Substitutions in a minibinder against a putative cytochrome c from Acidocella

The target is a putative cytochrome c from Acidocella.

Target sequence: MSFQKIASKTALLTLFSLAAFTPGQAACPSGGIYSSAQAQAGMSVYNDKCASCHNADMSGNSGPALAGPKFQAYLQFTKITASQLESFIATQMPADAPGSLTDTQYKDIFAYILSYNHYPAGTADMTNDGLSCLNMLPYPGKAQ

Starting binder sequence: NLESVMEQAANAIKFFQKRLAQLENQYVTGSKFSSEEEFQASVKDSAEAFQEYLKLLEEEAKQ

Co-folded model of the target and the binder:
Amino acid sequence: MSFQKIASKTALLTLFSLAAFTPGQAACPSGGIYSSAQAQAGMSVYNDKCASCHNADMSGNSGPALAGPKFQAYLQFTKITASQLESFIATQMPADAPGSLTDTQYKDIFAYILSYNHYPAGTADMTNDGLSCLNMLPYPGKAQ
Amino acid sequence: NLESVMEQAANAIKFFQKRLAQLENQYVTGSKFSSEEEFQASVKDSAEAFQEYLKLLEEEAKQ
Repeated sequence: MSFQKIASKTALLTLFSLAAFTPGQAACPSGGIYSSAQAQAGMSVYNDKCASCHNADMSGNSGPALAGPKFQAYLQFTKITASQLESFIATQMPADAPGSLTDTQYKDIFAYILSYNHYPAGTADMTNDGLSCLNMLPYPGKAQ
Repeated sequence: NLESVMEQAANAIKFFQKRLAQLENQYVTGSKFSSEEEFQASVKDSAEAFQEYLKLLEEEAKQ
């Protein structure tokens, strides 16, 4: 039994697997997953609905930090995904009125949080599918 | 403020326990780790990040 025979059988199986596992690569933007316009709209909603608990600089107060060293440490020990974090915000926040905002408002808020933490912007508005394209780690954040 | 820090610490403990359970399941099922050494390294990585989070919370409570 030669290595060439083993390789040929493997190649045939991989051809069928490749067709079945073609990813939706067209669904992931080449740049960031939110637009600068979303982040700008999100800043207004964040200041109205979130900043009283999380501070305008996202340093945290009665709510946890959403930027800086504590946020980085949180991301590292939880390994929370962008999709999970956005979903948590959209279903659990504001703490006194969970889920009370629109889907658009929650995505705008999350875009602002991403922008504040220096995750790159792109040209298109955030979608649920786009959230799976962003890795929260490594953490990019530097104060500007 | 001590009350806020204690609540954040309690929530962090719950998330860390969930993370450890995930790592154990991945090791037992063989879905991620090829050796016990890789598993223990991932546990150590998560524990060190958790300890850093608690350290930062403790520093905040002193203000």

All structures and binding outcomes here are computed predictions rather than measurements.

E60Q, in helix 2 of the starting binder, is expected to strengthen the complex greatly. The salt bridge from Glu60 to target Lys70 becomes a neutral hydrogen bond. Elsewhere, binder Gln8 gains a hydrogen bond to the backbone of target Asn61, while binder Ala12 loses its packing against target Phe77. These shifts do not readily explain so large a gain. This mutant becomes the template, the running best on which further substitutions are made.

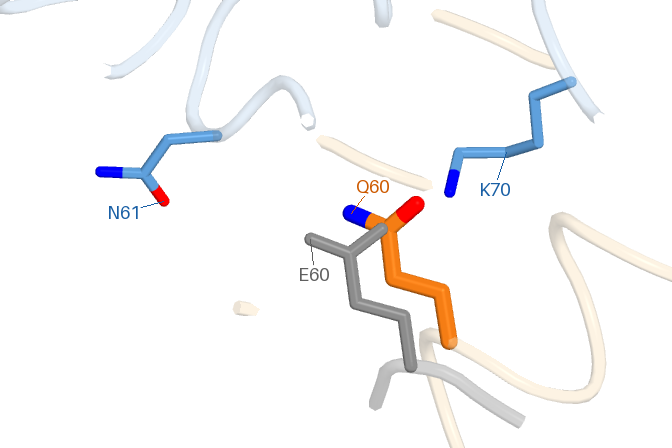
E60Q with target Asn61 and Lys70, showing the old side chain in gray, the new one in orange and target residues in blue. Here and below, any dashes link polar atoms that lie close in one sampled model; a bond that most other predictions lack is treated as absent in the text.

For R19I with L57K, predicted binding is far lower. In the template, Arg19 in helix 1 rests against target Lys79, and Leu57 in helix 2 grazes target Lys70. The mutant cannot be placed reliably on the target, and this comparison does not separate the two effects. Neither substitution is kept.

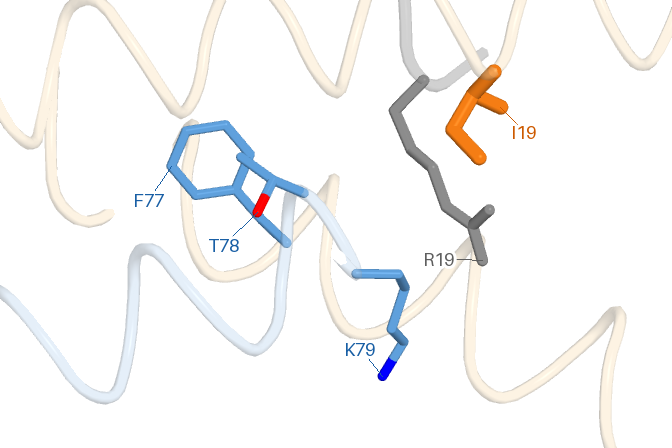
R19I laid onto the template's pose, with target Phe77, Thr78 and Lys79.

For the S4G variant, the computed strength of binding persists. Ser4 in helix 1 lies against target Ser62, which glycine scarcely reaches. Binder Gln8 gains a hydrogen bond to the backbone of target Gly63, and binder Phe15 loses contact with target Phe77. The serine appears dispensable, but the template stays as it is.

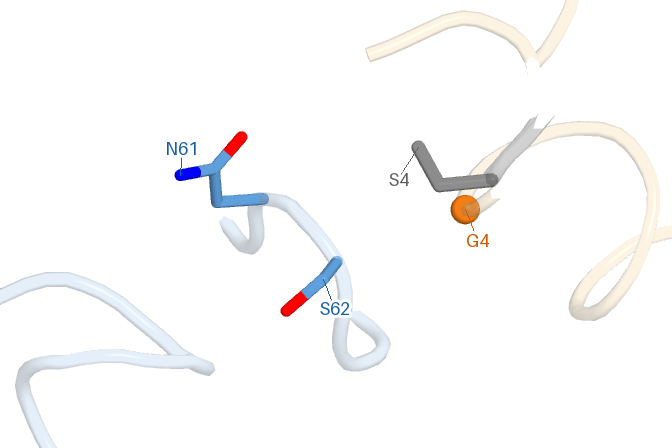
S4G with target Asn61 and Ser62.

N11F and A12G, made together in helix 1, are expected to strengthen the complex. Asn11 has no lasting target contact, whereas Phe11 lies against target Pro64 and Tyr74, whose rings suit an aromatic partner. Position 12 only brushes target Phe77 before and after. Binder Ser4 and Glu7 also gain contacts with target Asn61 and Ser62, respectively. The new ring is a plausible contributor, although neither substitution is tested alone. Both enter the template.

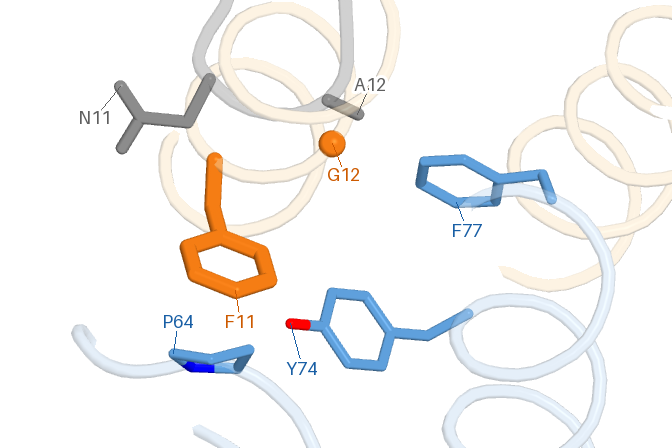
N11F and A12G with target Pro64, Tyr74 and Phe77.

For S4G on this new template, predicted binding is steady. Ser4 now touches target Asn61 and hydrogen-bonds to its backbone, while glycine only skims Asn61 and Ser62. That bond seems to add little, and the substitution is not adopted.

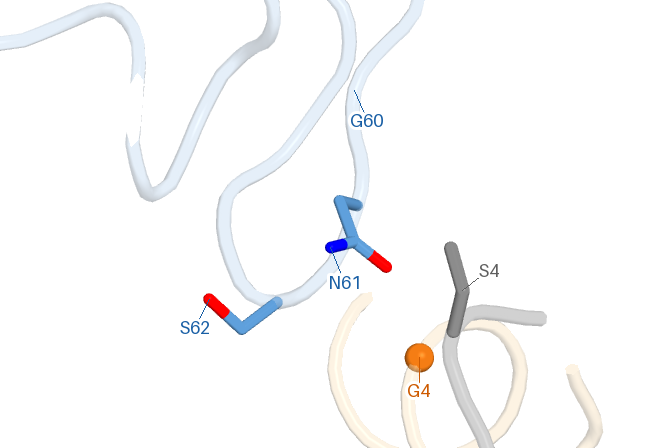
S4G with target Gly60, Asn61 and Ser62.

For the Y53M variant, the modelled strength of binding shrinks sharply. Tyr53 in helix 2 sits against Lys70, Ala73, Tyr74 and Phe77 along a target helix, and with methionine no dependable binding arrangement emerges. A thin, flexible chain probably cannot cover this surface as the broad ring does. Tyr53 stays.

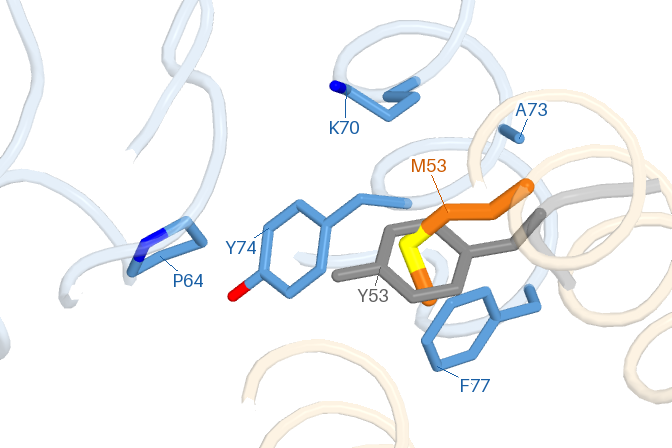
Y53M laid onto the template's pose, with target Pro64, Lys70, Ala73, Tyr74 and Phe77.

L57K alone is expected to weaken the complex severely. Leu57 now leans on target Lys70, and the mutant has no well-defined placement. Lysine likely trades a nonpolar contact for repulsion between positive charges, and it is discarded. This substitution could account for the earlier double mutant's result, leaving the effect of R19I unknown.

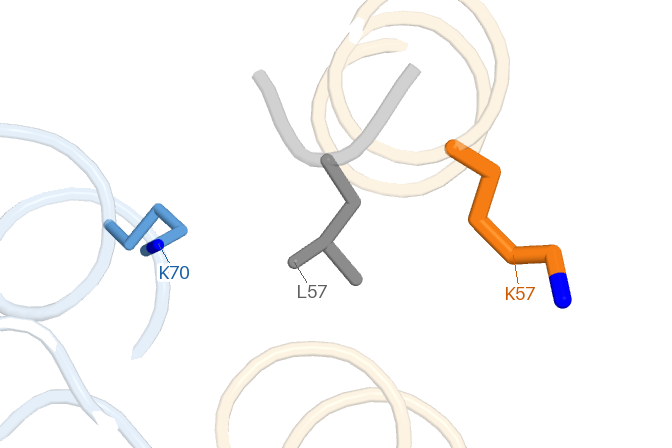
L57K laid onto the template's pose, with target Lys70.

For F11H, predicted binding is much lower. His11 stays against target Tyr74, hydrogen-bonds to it and reaches Phe88, but gives up Pro64. Binder Gln8 also loses contact with target Gly60, while target Phe77 loses its packing with binder Phe15 and its backbone hydrogen bond with binder Ser46. The site appears to prefer a nonpolar ring, so Phe11 remains.

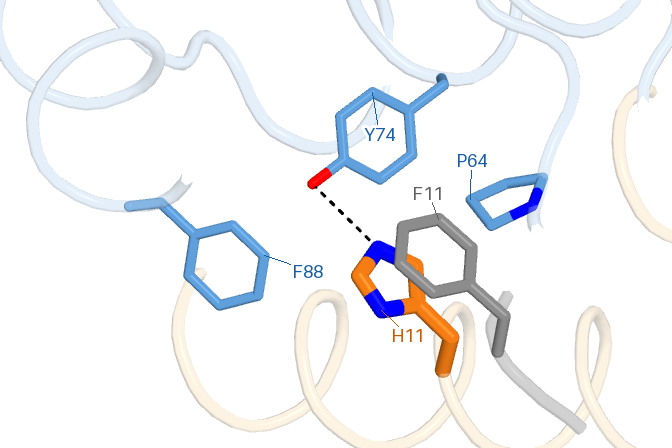
F11H with target Pro64, Tyr74 and Phe88.

For the E52F variant, the computed strength of binding holds. Either side chain at this helix 2 position makes only glancing contact with target Ala73, so the ring presumably finds little to bury. Binder Phe15 loses contact with target Phe77 at no evident cost. The template is unchanged.

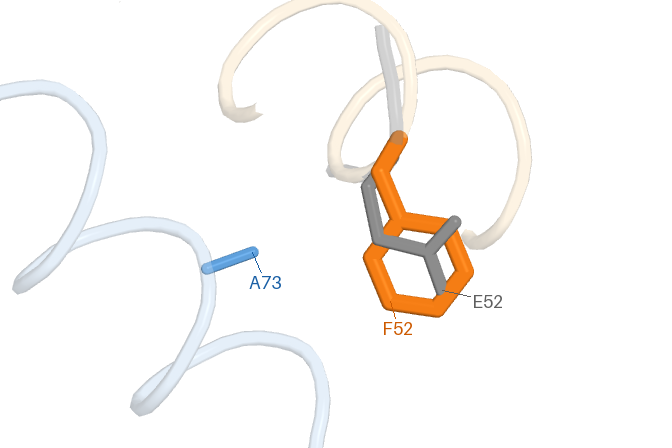
E52F with target Ala73.

D45E, also in helix 2, is expected to leave the complex about as stable as before. Both acids form a salt bridge with target Lys79, suggesting that the flexible lysine accommodates either length. Binder Gln8 loses packing with target Gly60, as do binder Phe15 and Ser46 with target Phe77. Asp45 is retained.

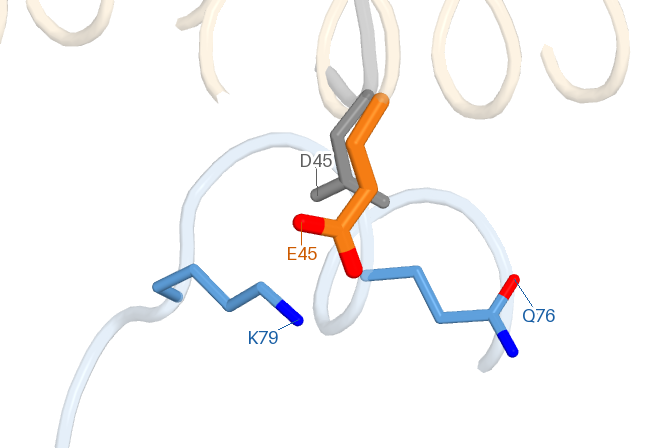
D45E with target Gln76 and Lys79.

For F50V in helix 2, modelled binding is far lower. Valine still meets target Phe77, as Phe50 does, but binder Phe15 and Ser46 no longer lie against it. Those same losses are tolerated with D45E, so they do not explain the drop. The small, branched valine may bury Phe77 less fully or support the helix less well. Phe50 stays.

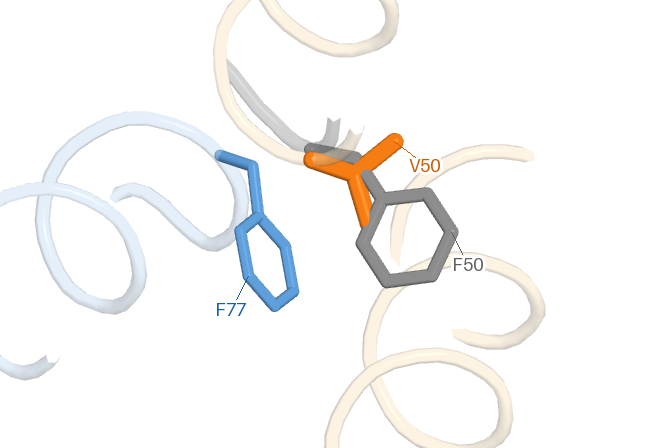
F50V with target Phe77.

For the F16S variant, the predicted strength of binding shrinks. This helix 1 position touches target Phe77 with either side chain, although binder Ser46 loses its packing there. A small hydroxyl group is probably a poorer neighbor for the target's ring than another ring is. The template keeps Phe16.

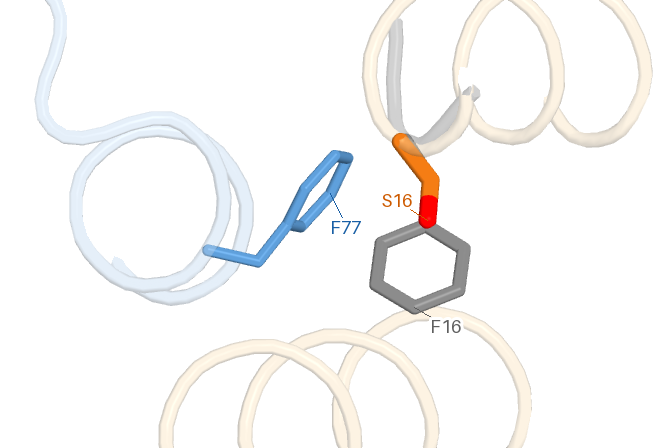
F16S with target Phe77.

Q8H in helix 1 is expected to weaken the complex greatly. Gln8 fits against target Gly60 and Pro64 and hydrogen-bonds to Lys70. His8 instead contacts target Gly63 and Pro64 and bonds to the backbone of Asn61 and Gly63. Binder Ser4, Glu7 and Arg19 lose packing with target Asn61, Ser62 and Thr78, respectively. Despite its hydrogen bonds, the rigid ring may seat the binder poorly against this loop, and it is not kept.

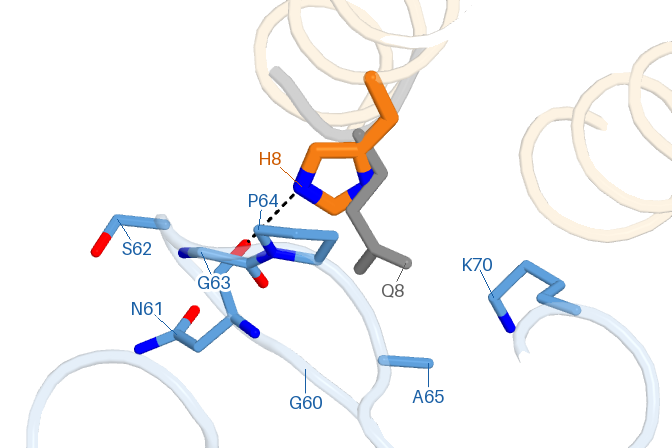
Q8H with the target loop from Gly60 to Ala65 and target Lys70.

For F15Q in helix 1, predicted binding is higher. Phe15 contacts target Tyr74, Phe77 and Phe88, and glutamine keeps Tyr74 and Phe77 without adding a partner. The contacts do not explain the gain, though a slimmer side chain may fit more easily among the surrounding rings. Gln15 joins the template.

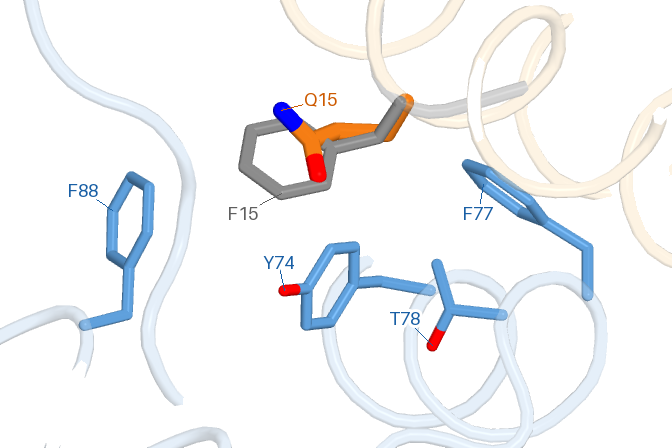
F15Q with target Tyr74, Phe77, Thr78 and Phe88.

For the S4G variant of the updated template, the modelled strength of binding persists. Glycine gives up the serine's hydrogen bond and close contact with target Asn61. Binder Gln8 now bonds to that backbone and binder Phe11 reaches target Phe88, which may compensate. Ser4 is left in place.

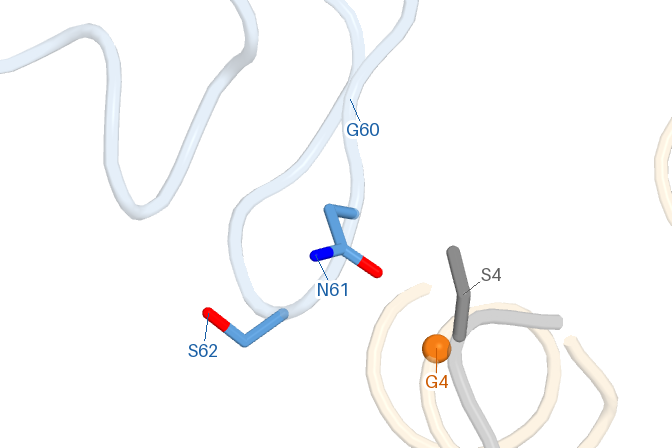
S4G with target Gly60, Asn61 and Ser62.

Q8R is expected to weaken the complex drastically. Gln8 nestles against target Gly60 and Pro64, whereas the arginine mutant cannot be positioned with any certainty. Together with Q8H, this suggests that the loop tolerates extra bulk poorly, and a positive charge near target Lys70 may add to the cost. Gln8 stays.

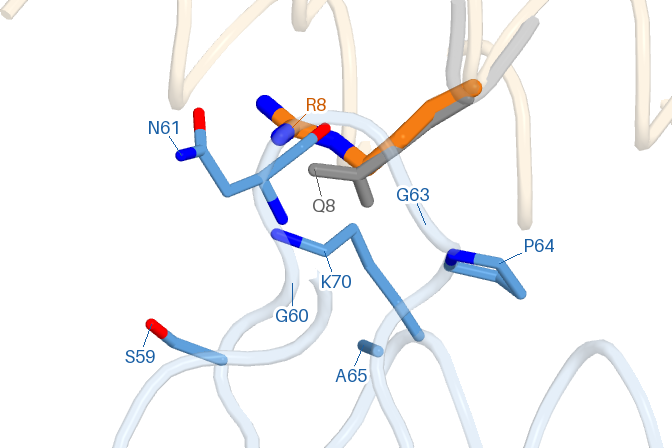
Q8R laid onto the template's pose, with target residues including Gly60, Asn61, Pro64 and Lys70.

For E7K in helix 1, computed binding is steady. Glutamate and lysine both lie alongside target Ser62, an uncharged partner that seems indifferent to the charge reversal. The substitution is not carried forward.

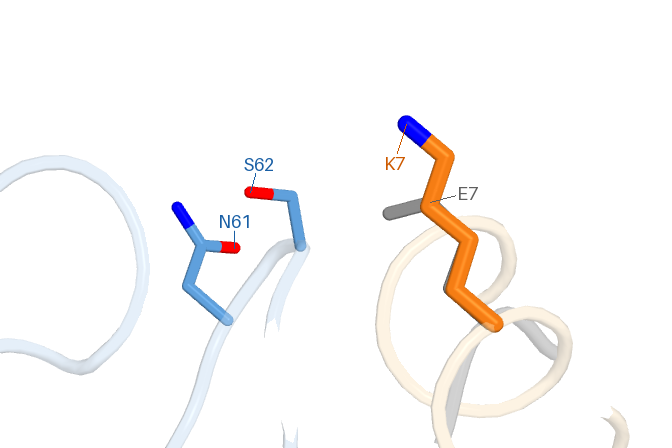
E7K with target Asn61 and Ser62.

The best design overall carries N11F, A12G, F15Q and E60Q. Its interface is modelled with confidence, and it is predicted to bind far better than the starting binder.

Final binder sequence: NLESVMEQAAFGIKQFQKRLAQLENQYVTGSKFSSEEEFQASVKDSAEAFQEYLKLLEEQAKQ

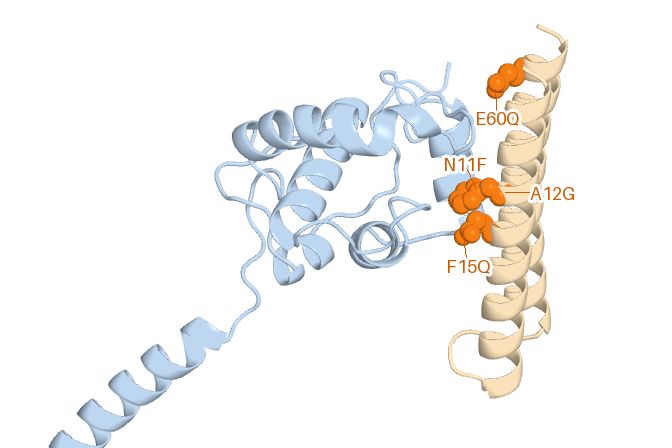
The final complex, with the target in pale blue, the binder in pale orange and side chains that differ from the start as orange spheres.

The predictions favor a binder that covers target Pro64, Tyr74 and Phe77 with aromatic side chains: Phe11 against Pro64 and Tyr74, Phe16 and Phe50 against Phe77, and Tyr53 along the target helix. Glutamine is preferred to phenylalanine at binder position 15, and to histidine or arginine at position 8, beside the target's glycine-rich loop. Around target Lys70, the predictions favor uncharged partners, with nonpolar leucine at binder position 57 and a hydrogen-bonding glutamine at 60. Target Lys79 pairs with either acid at binder position 45, and binder positions 4, 7 and 52 tolerate the substitutions tried. The changes to avoid are smaller or more polar replacements for the rings at 11, 16, 50 and 53, extra bulk at 8, and a positive charge at 57.